Substitutions in a minibinder against a Knr4/Smi1-like protein

The target is a Knr4/Smi1-like domain-containing protein from Bacilli.

Target sequence: MKKYADLSITCKTGVSPQDLVDAEQLLGVQLDSQYKALVQLVNAPEFGEWLFYPVKDKRNLRKTFDDIVRNTKIAREFGLPEAFVVIAEDGTGDFLCMMSGQPQVYYQNHEQDSAEVIANDLKAFIERVA

Starting binder sequence: ERHYLRYKGRHYEVEVEEDNIKVFIAYKLFKLLERLNELLRRTRDRGKREKYRRRIRDAEAQLDALLRDEEVKRKVREVPPQ

All structures and outcomes here are computed predictions rather than laboratory measurements.

1. In helix 1 of the starting binder, our first reference, L32 rests against target T92. What happens to affinity when L to R at position 32 is introduced? Prediction: Affinity rises sharply, and this mutant becomes the reference. Arginine keeps the T92 contact and also reaches target G93, while binder R54 stops packing against target E111. A long, polar side chain probably suits this loop, with its hydroxyl and backbone groups, better than leucine does.

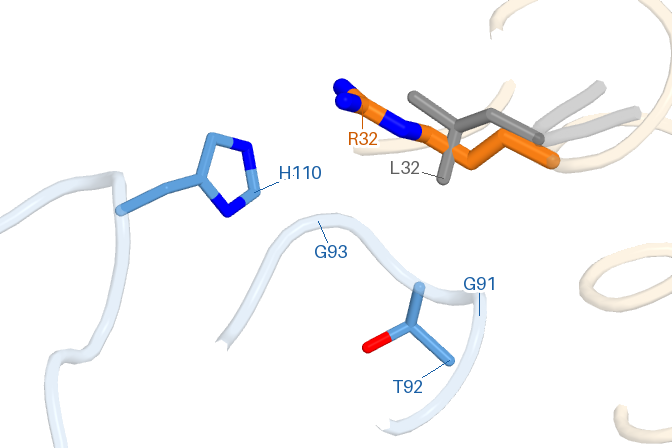
L to R at position 32, with the old side chain gray, the new one orange, and target G91, T92, G93 and H110 blue. Only one of the repeated predictions is pictured each time, with dashes for its possible hydrogen bonds; the text goes by what most predictions agree on, which may be fewer bonds.

2. Binder E1, in strand 1, forms a salt bridge with target R62. Is E to D at position 1 an improvement on the reference? Prediction: No, roughly equal, so E1 stays. The shorter aspartate only grazes target R62 and F65, suggesting that the bridge contributes little.

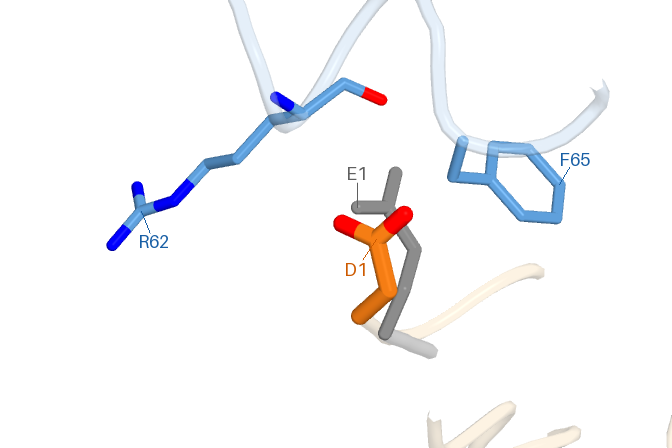
E to D at position 1, near target R62 and F65.

3. Binder R55, in helix 2, hydrogen-bonds to target T92 and N109, forms salt bridges with D94 and E111, and lies against H110 and E111. Would R to N at position 55 make a stronger or a weaker candidate? Prediction: Weaker, it seems, and R55 stays. Asparagine offers only a hydrogen bond to the T92 backbone. Binder K51 now pairs with target D94, but apparently cannot replace the lost network.

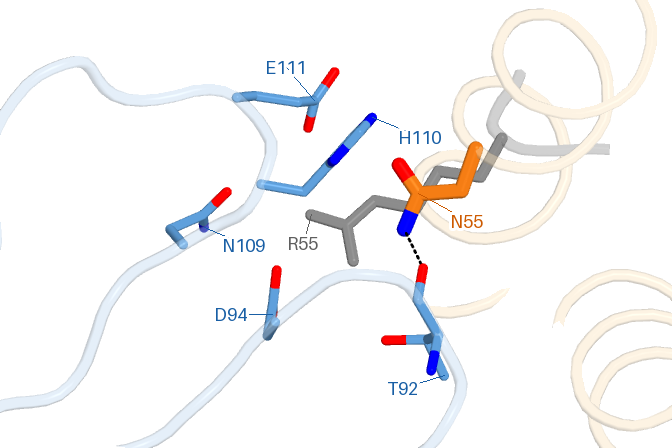
R to N at position 55, near target T92, D94, N109, H110 and E111.

4. Binder H3, in strand 1, leans on target F65. How would you describe the impact of H to F at position 3? Prediction: Negligible, most likely, and the reference stands. Phenylalanine also meets F65, so either ring seems adequate. A backbone hydrogen bond to target R70 shifts from binder E17 to E18.

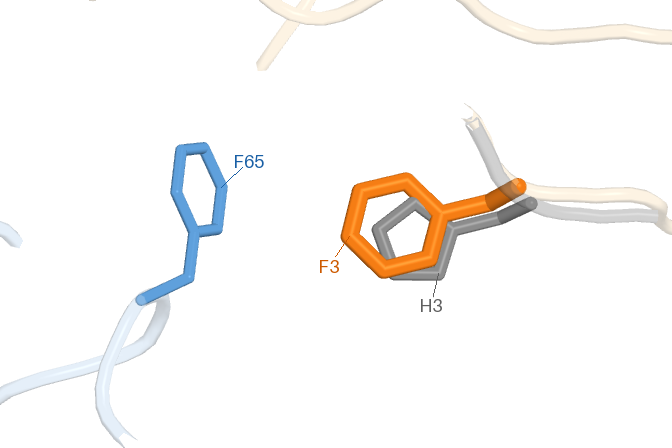
H to F at position 3, beside target F65.

5. From a binder loop, E18 forms a salt bridge with target R70. What happens to affinity with E to D at position 18? Prediction: Affinity holds steady, and E18 is retained. Aspartate is shorter but preserves the charge and the bridge, which may explain the tie.

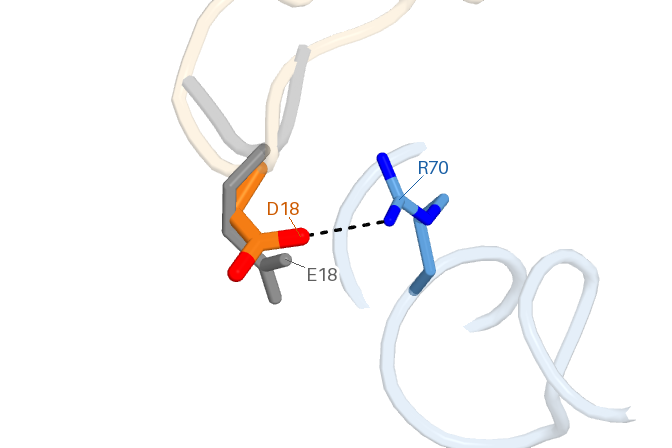
E to D at position 18, beside target R70.

6. Binder R35, in helix 1, lies against target G91. Does R to N at position 35 improve on the reference? Prediction: No, roughly equal, so R35 remains. Asparagine still touches G91 and adds a hydrogen bond to its backbone, while binder E1 settles against target R62. The new bond may merely replace one made with water.

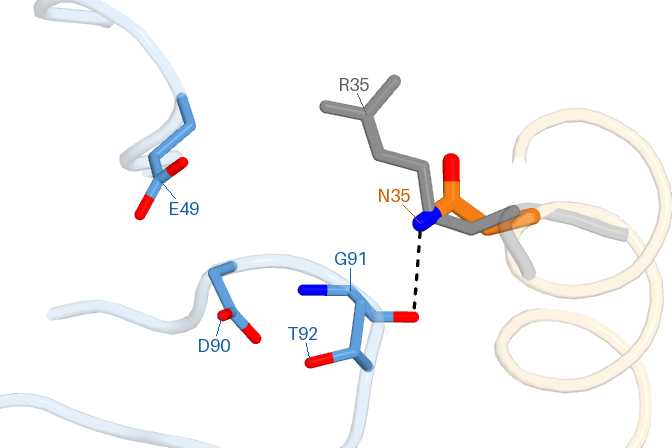
R to N at position 35, near target E49, D90, G91 and T92.

7. Consider binder E1 again, with its salt bridge to target R62. Would E to I at position 1 make a stronger or a weaker candidate? Prediction: Neither; it seems equivalent, and is not kept. Isoleucine gives up the bridge and packs against target R62 and F65, perhaps an even trade.

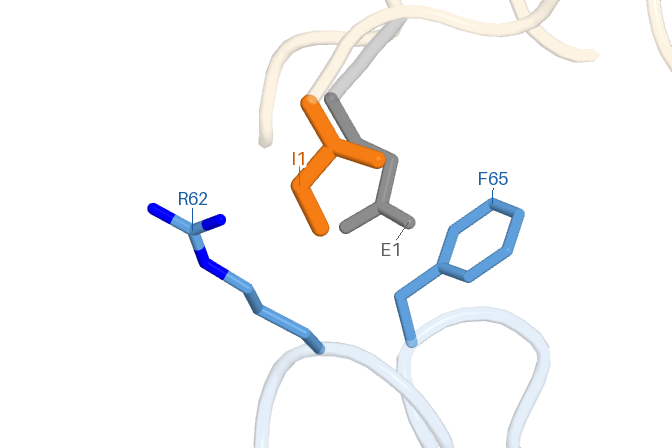
E to I at position 1, near target R62 and F65.

8. Binder R32 lies along target T92 and G93. How would you describe the impact of R to N at position 32? Prediction: Negative, most likely, so arginine stays. Asparagine only brushes target G91 and G93. Elsewhere, binder R55 loses its packing against target E111, and binder E1 gains packing against target R62. Since both leucine and asparagine trail arginine, reach or positive charge probably matters more than polarity alone.

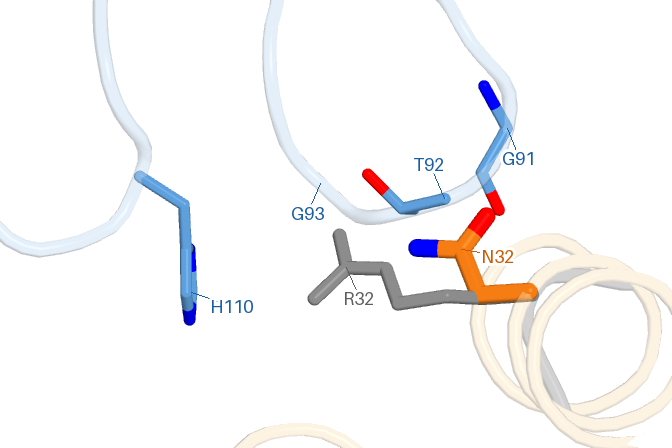
R to N at position 32, near target G91, T92, G93 and H110.

9. Binder H3 sits against target F65. What happens to affinity with H to Y at position 3? Prediction: Affinity holds steady, and H3 remains. Tyrosine scarcely meets F65, binder Y27 loses its own contact with that ring, and the backbone hydrogen bond to target R70 moves from binder E17 to E18. Some loosening around F65 appears tolerable.

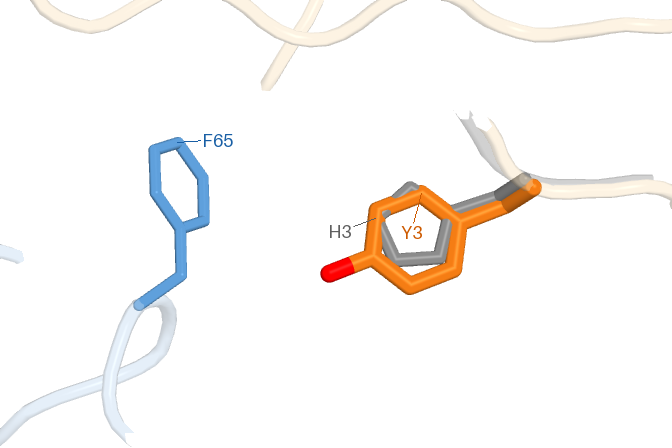
H to Y at position 3, beside target F65.

10. Binder R55 engages target T92, D94, N109, H110 and E111. Is R to H at position 55 an improvement on the reference? Prediction: No, a large step backward, and R55 is kept. Histidine rests against T92, H110 and E111 but makes none of arginine's hydrogen bonds or salt bridges, probably because it is shorter and mostly uncharged.

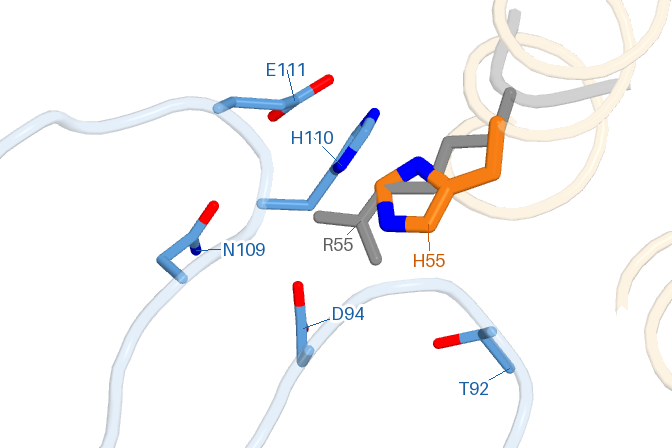
R to H at position 55, near target T92, D94, N109, H110 and E111.

11. The ring of binder H3 touches target F65. Would H to L at position 3 make a stronger or a weaker candidate? Prediction: Neither; it seems equivalent, leaving the reference unchanged. Leucine maintains the contact, and binder E1 gains packing against target R62. Position 3 does not appear to need an aromatic ring.

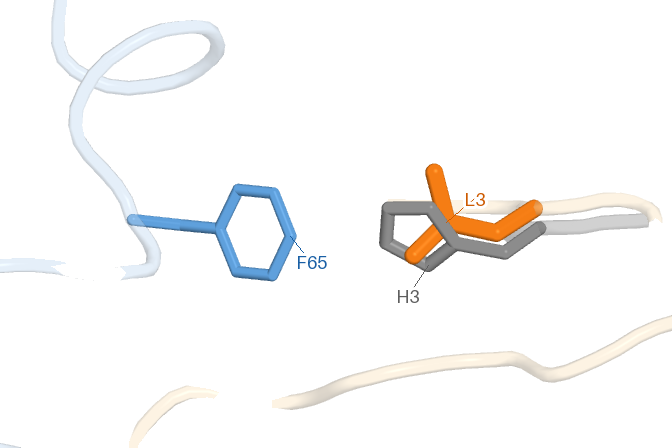
H to L at position 3, beside target F65.

12. Binder E18 pairs its negative charge with target R70. How would you describe the impact of E to Q at position 18? Prediction: Negligible, most likely, and E18 stays. Neutral glutamine loses the salt bridge and only skims R70. That bridge seems dispensable, as charge pairs often are when water can compete for them.

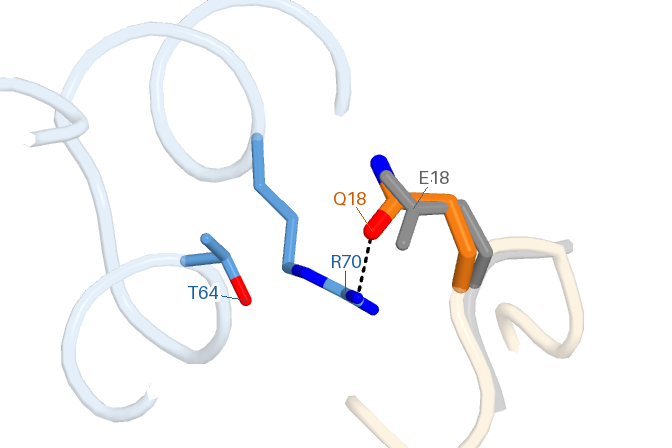
E to Q at position 18, near target T64 and R70.

13. Binder E1 still makes its salt bridge to target R62. What happens to affinity with E to S at position 1? Prediction: Affinity rises, and this mutant, carrying S1 and R32, becomes the reference. Serine makes only glancing contact with target R62 and F65. Aspartate does the same without any benefit, so the contacts do not explain the gain.

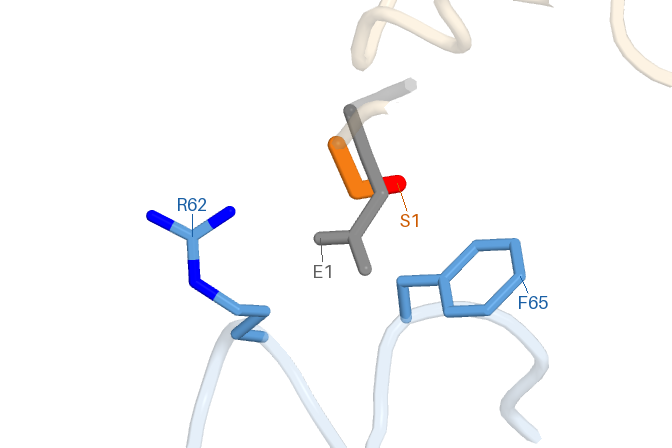
E to S at position 1, near target R62 and F65.

14. In this reference, binder R55 holds target T92, D94, N109, H110 and E111, with a hydrogen bond to the T92 backbone as well. Does R to N at position 55 improve matters here? Prediction: No, a step backward, so R55 remains. Asparagine keeps only the backbone bond. Binder K51 pairs with target D94, and binder D58 is no longer close to the like charge of target E111, yet these changes seem too small to compensate.

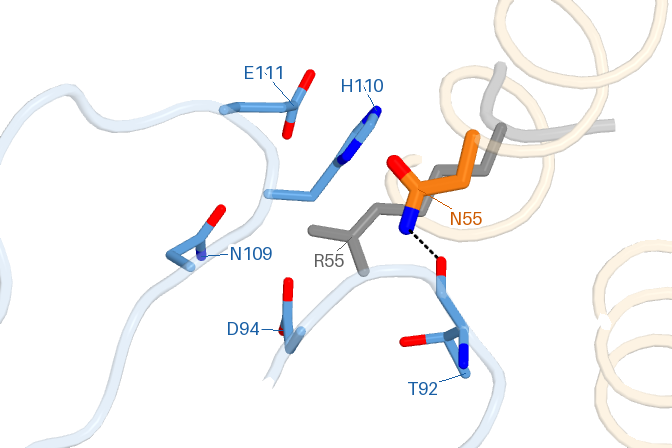
R to N at position 55, near target T92, D94, N109, H110 and E111.

15. The same contacts of binder R55 include salt bridges to target D94 and E111. Would R to Y at position 55 make a stronger or a weaker candidate? Prediction: Neither; it seems equivalent, and the reference keeps arginine. Tyrosine lies against target T92, D94, H110 and E111 and hydrogen-bonds to D94 and N109, while binder K51 forms a salt bridge with D94. Reaching D94 and N109 with a polar group may therefore matter more than carrying a charge at this position.

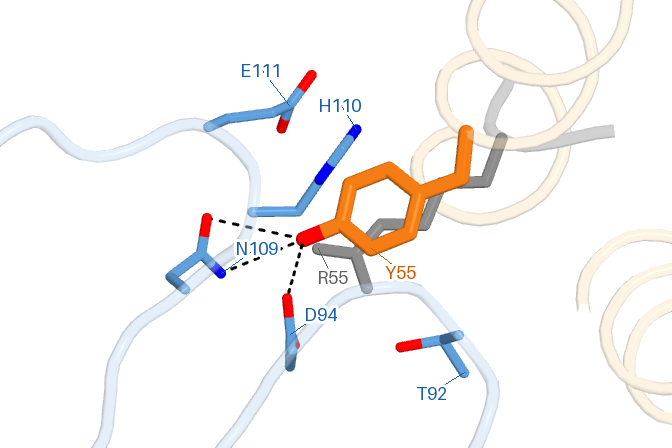
R to Y at position 55, near target T92, D94, N109, H110 and E111.

16. Binder S1 just brushes target R62 and F65. How would you describe the impact of S to T at position 1? Prediction: Negligible, most likely, so serine stays. Threonine sits more snugly against both residues without a clear gain. Being small, neutral and hydroxyl-bearing may be what the two side chains usefully share.

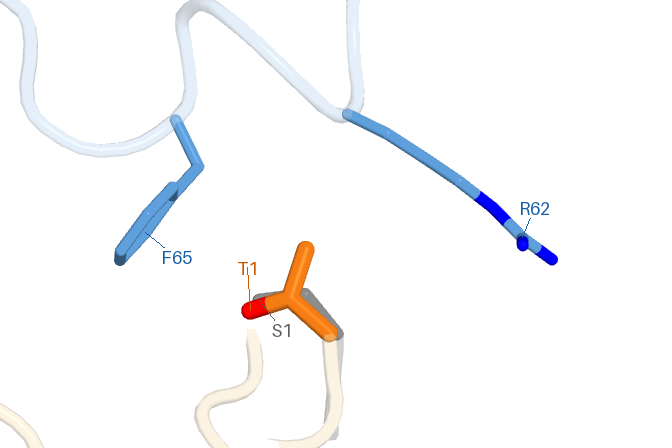
S to T at position 1, near target R62 and F65.

17. Binder R55 spans target T92 and D94 on one loop and N109, H110 and E111 on another. With binder S1 present, what happens to affinity with R to H at position 55? Prediction: Affinity falls steeply, and the reference stands. Histidine retains only packing against H110 and E111. Binder K51 pairs with target D94, and binder D58 trades its closeness to target E111 for a hydrogen bond to H110. Of the residues tried here, only histidine makes no hydrogen bond to the target, which may be why it fares worst.

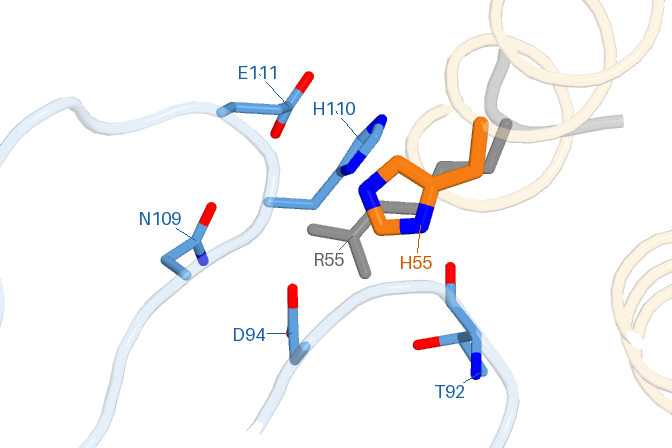
R to H at position 55, near target T92, D94, N109, H110 and E111.

18. Binder K28, in helix 1, rests on target D66 and forms salt bridges with D66 and E89. Is K to G at position 28 an improvement on the reference? Prediction: No, a step backward, and K28 is retained. Glycine makes no lasting contact with the target. Losing the positive partner of those acids is the likely cause, although glycine may also destabilize the helix.

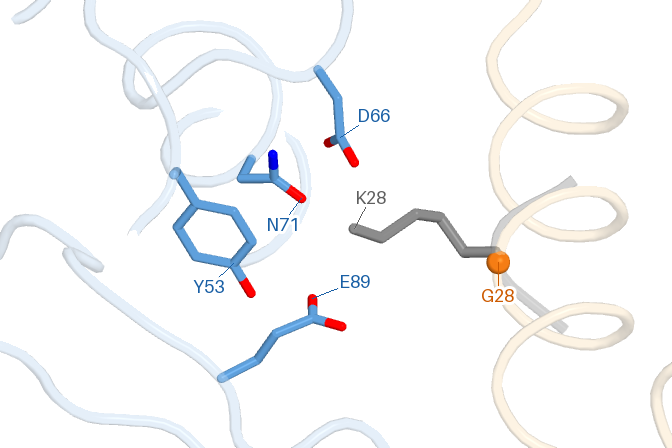
K to G at position 28, near target Y53, D66, N71 and E89.

19. Binder I21, in helix 1, packs against target I74. Would I to M at position 21 make a stronger or a weaker candidate? Prediction: Neither; it seems equivalent, so I21 stays. Methionine keeps the I74 contact and extends to target E77, while binder R54 regains packing against target E111. Either hydrophobic side chain seems to cover I74 adequately.

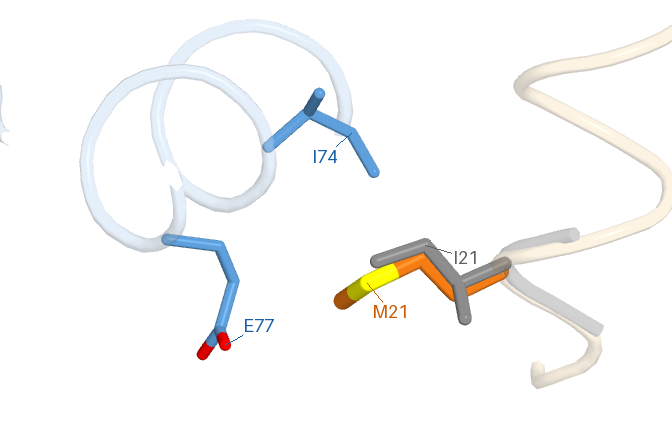
I to M at position 21, near target I74 and E77.

The best design overall is mutant 13, which carries two substitutions, L to R at position 32 and E to S at position 1. It is predicted to bind far better than the starting binder, and its interface is modelled with confidence.

Final binder sequence: SRHYLRYKGRHYEVEVEEDNIKVFIAYKLFKRLERLNELLRRTRDRGKREKYRRRIRDAEAQLDALLRDEEVKRKVREVPPQ

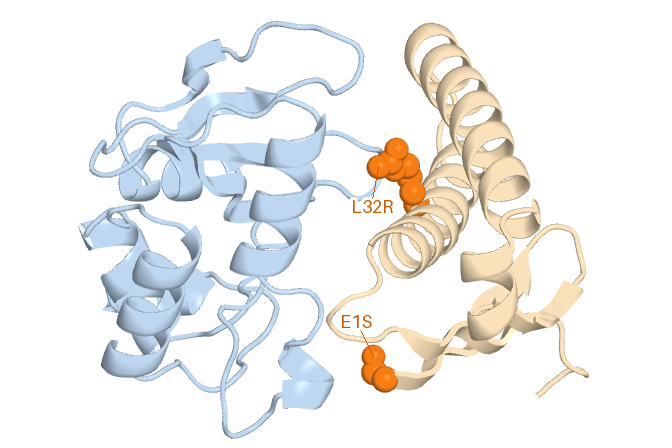
The final complex, with the target pale blue, the binder pale orange, and the substituted binder side chains S1 and R32 as orange spheres.

What, then, does this target want from a binder? The predictions favor long side chains with polar ends that reach its loops and acidic residues. Binder position 32 does best with arginine along target T92 and G93. Position 55 favors a residue that bonds to target D94 and N109, with arginine and tyrosine about equal, and position 28 favors keeping lysine beside target D66 and E89. At binder position 1, serine or threonine is preferred, for reasons the contacts leave unclear.

In the model, binder V16, I21, F24, I25 and Y27 together cover target F65, I74 and F78, though of these only I21 is varied. Binder positions 3, 18, 21 and 35 tolerate the substitutions tried, and added contacts there bring no clear benefit. The predictions argue against leucine or asparagine at binder position 32, glycine at 28, and asparagine or especially histidine at 55.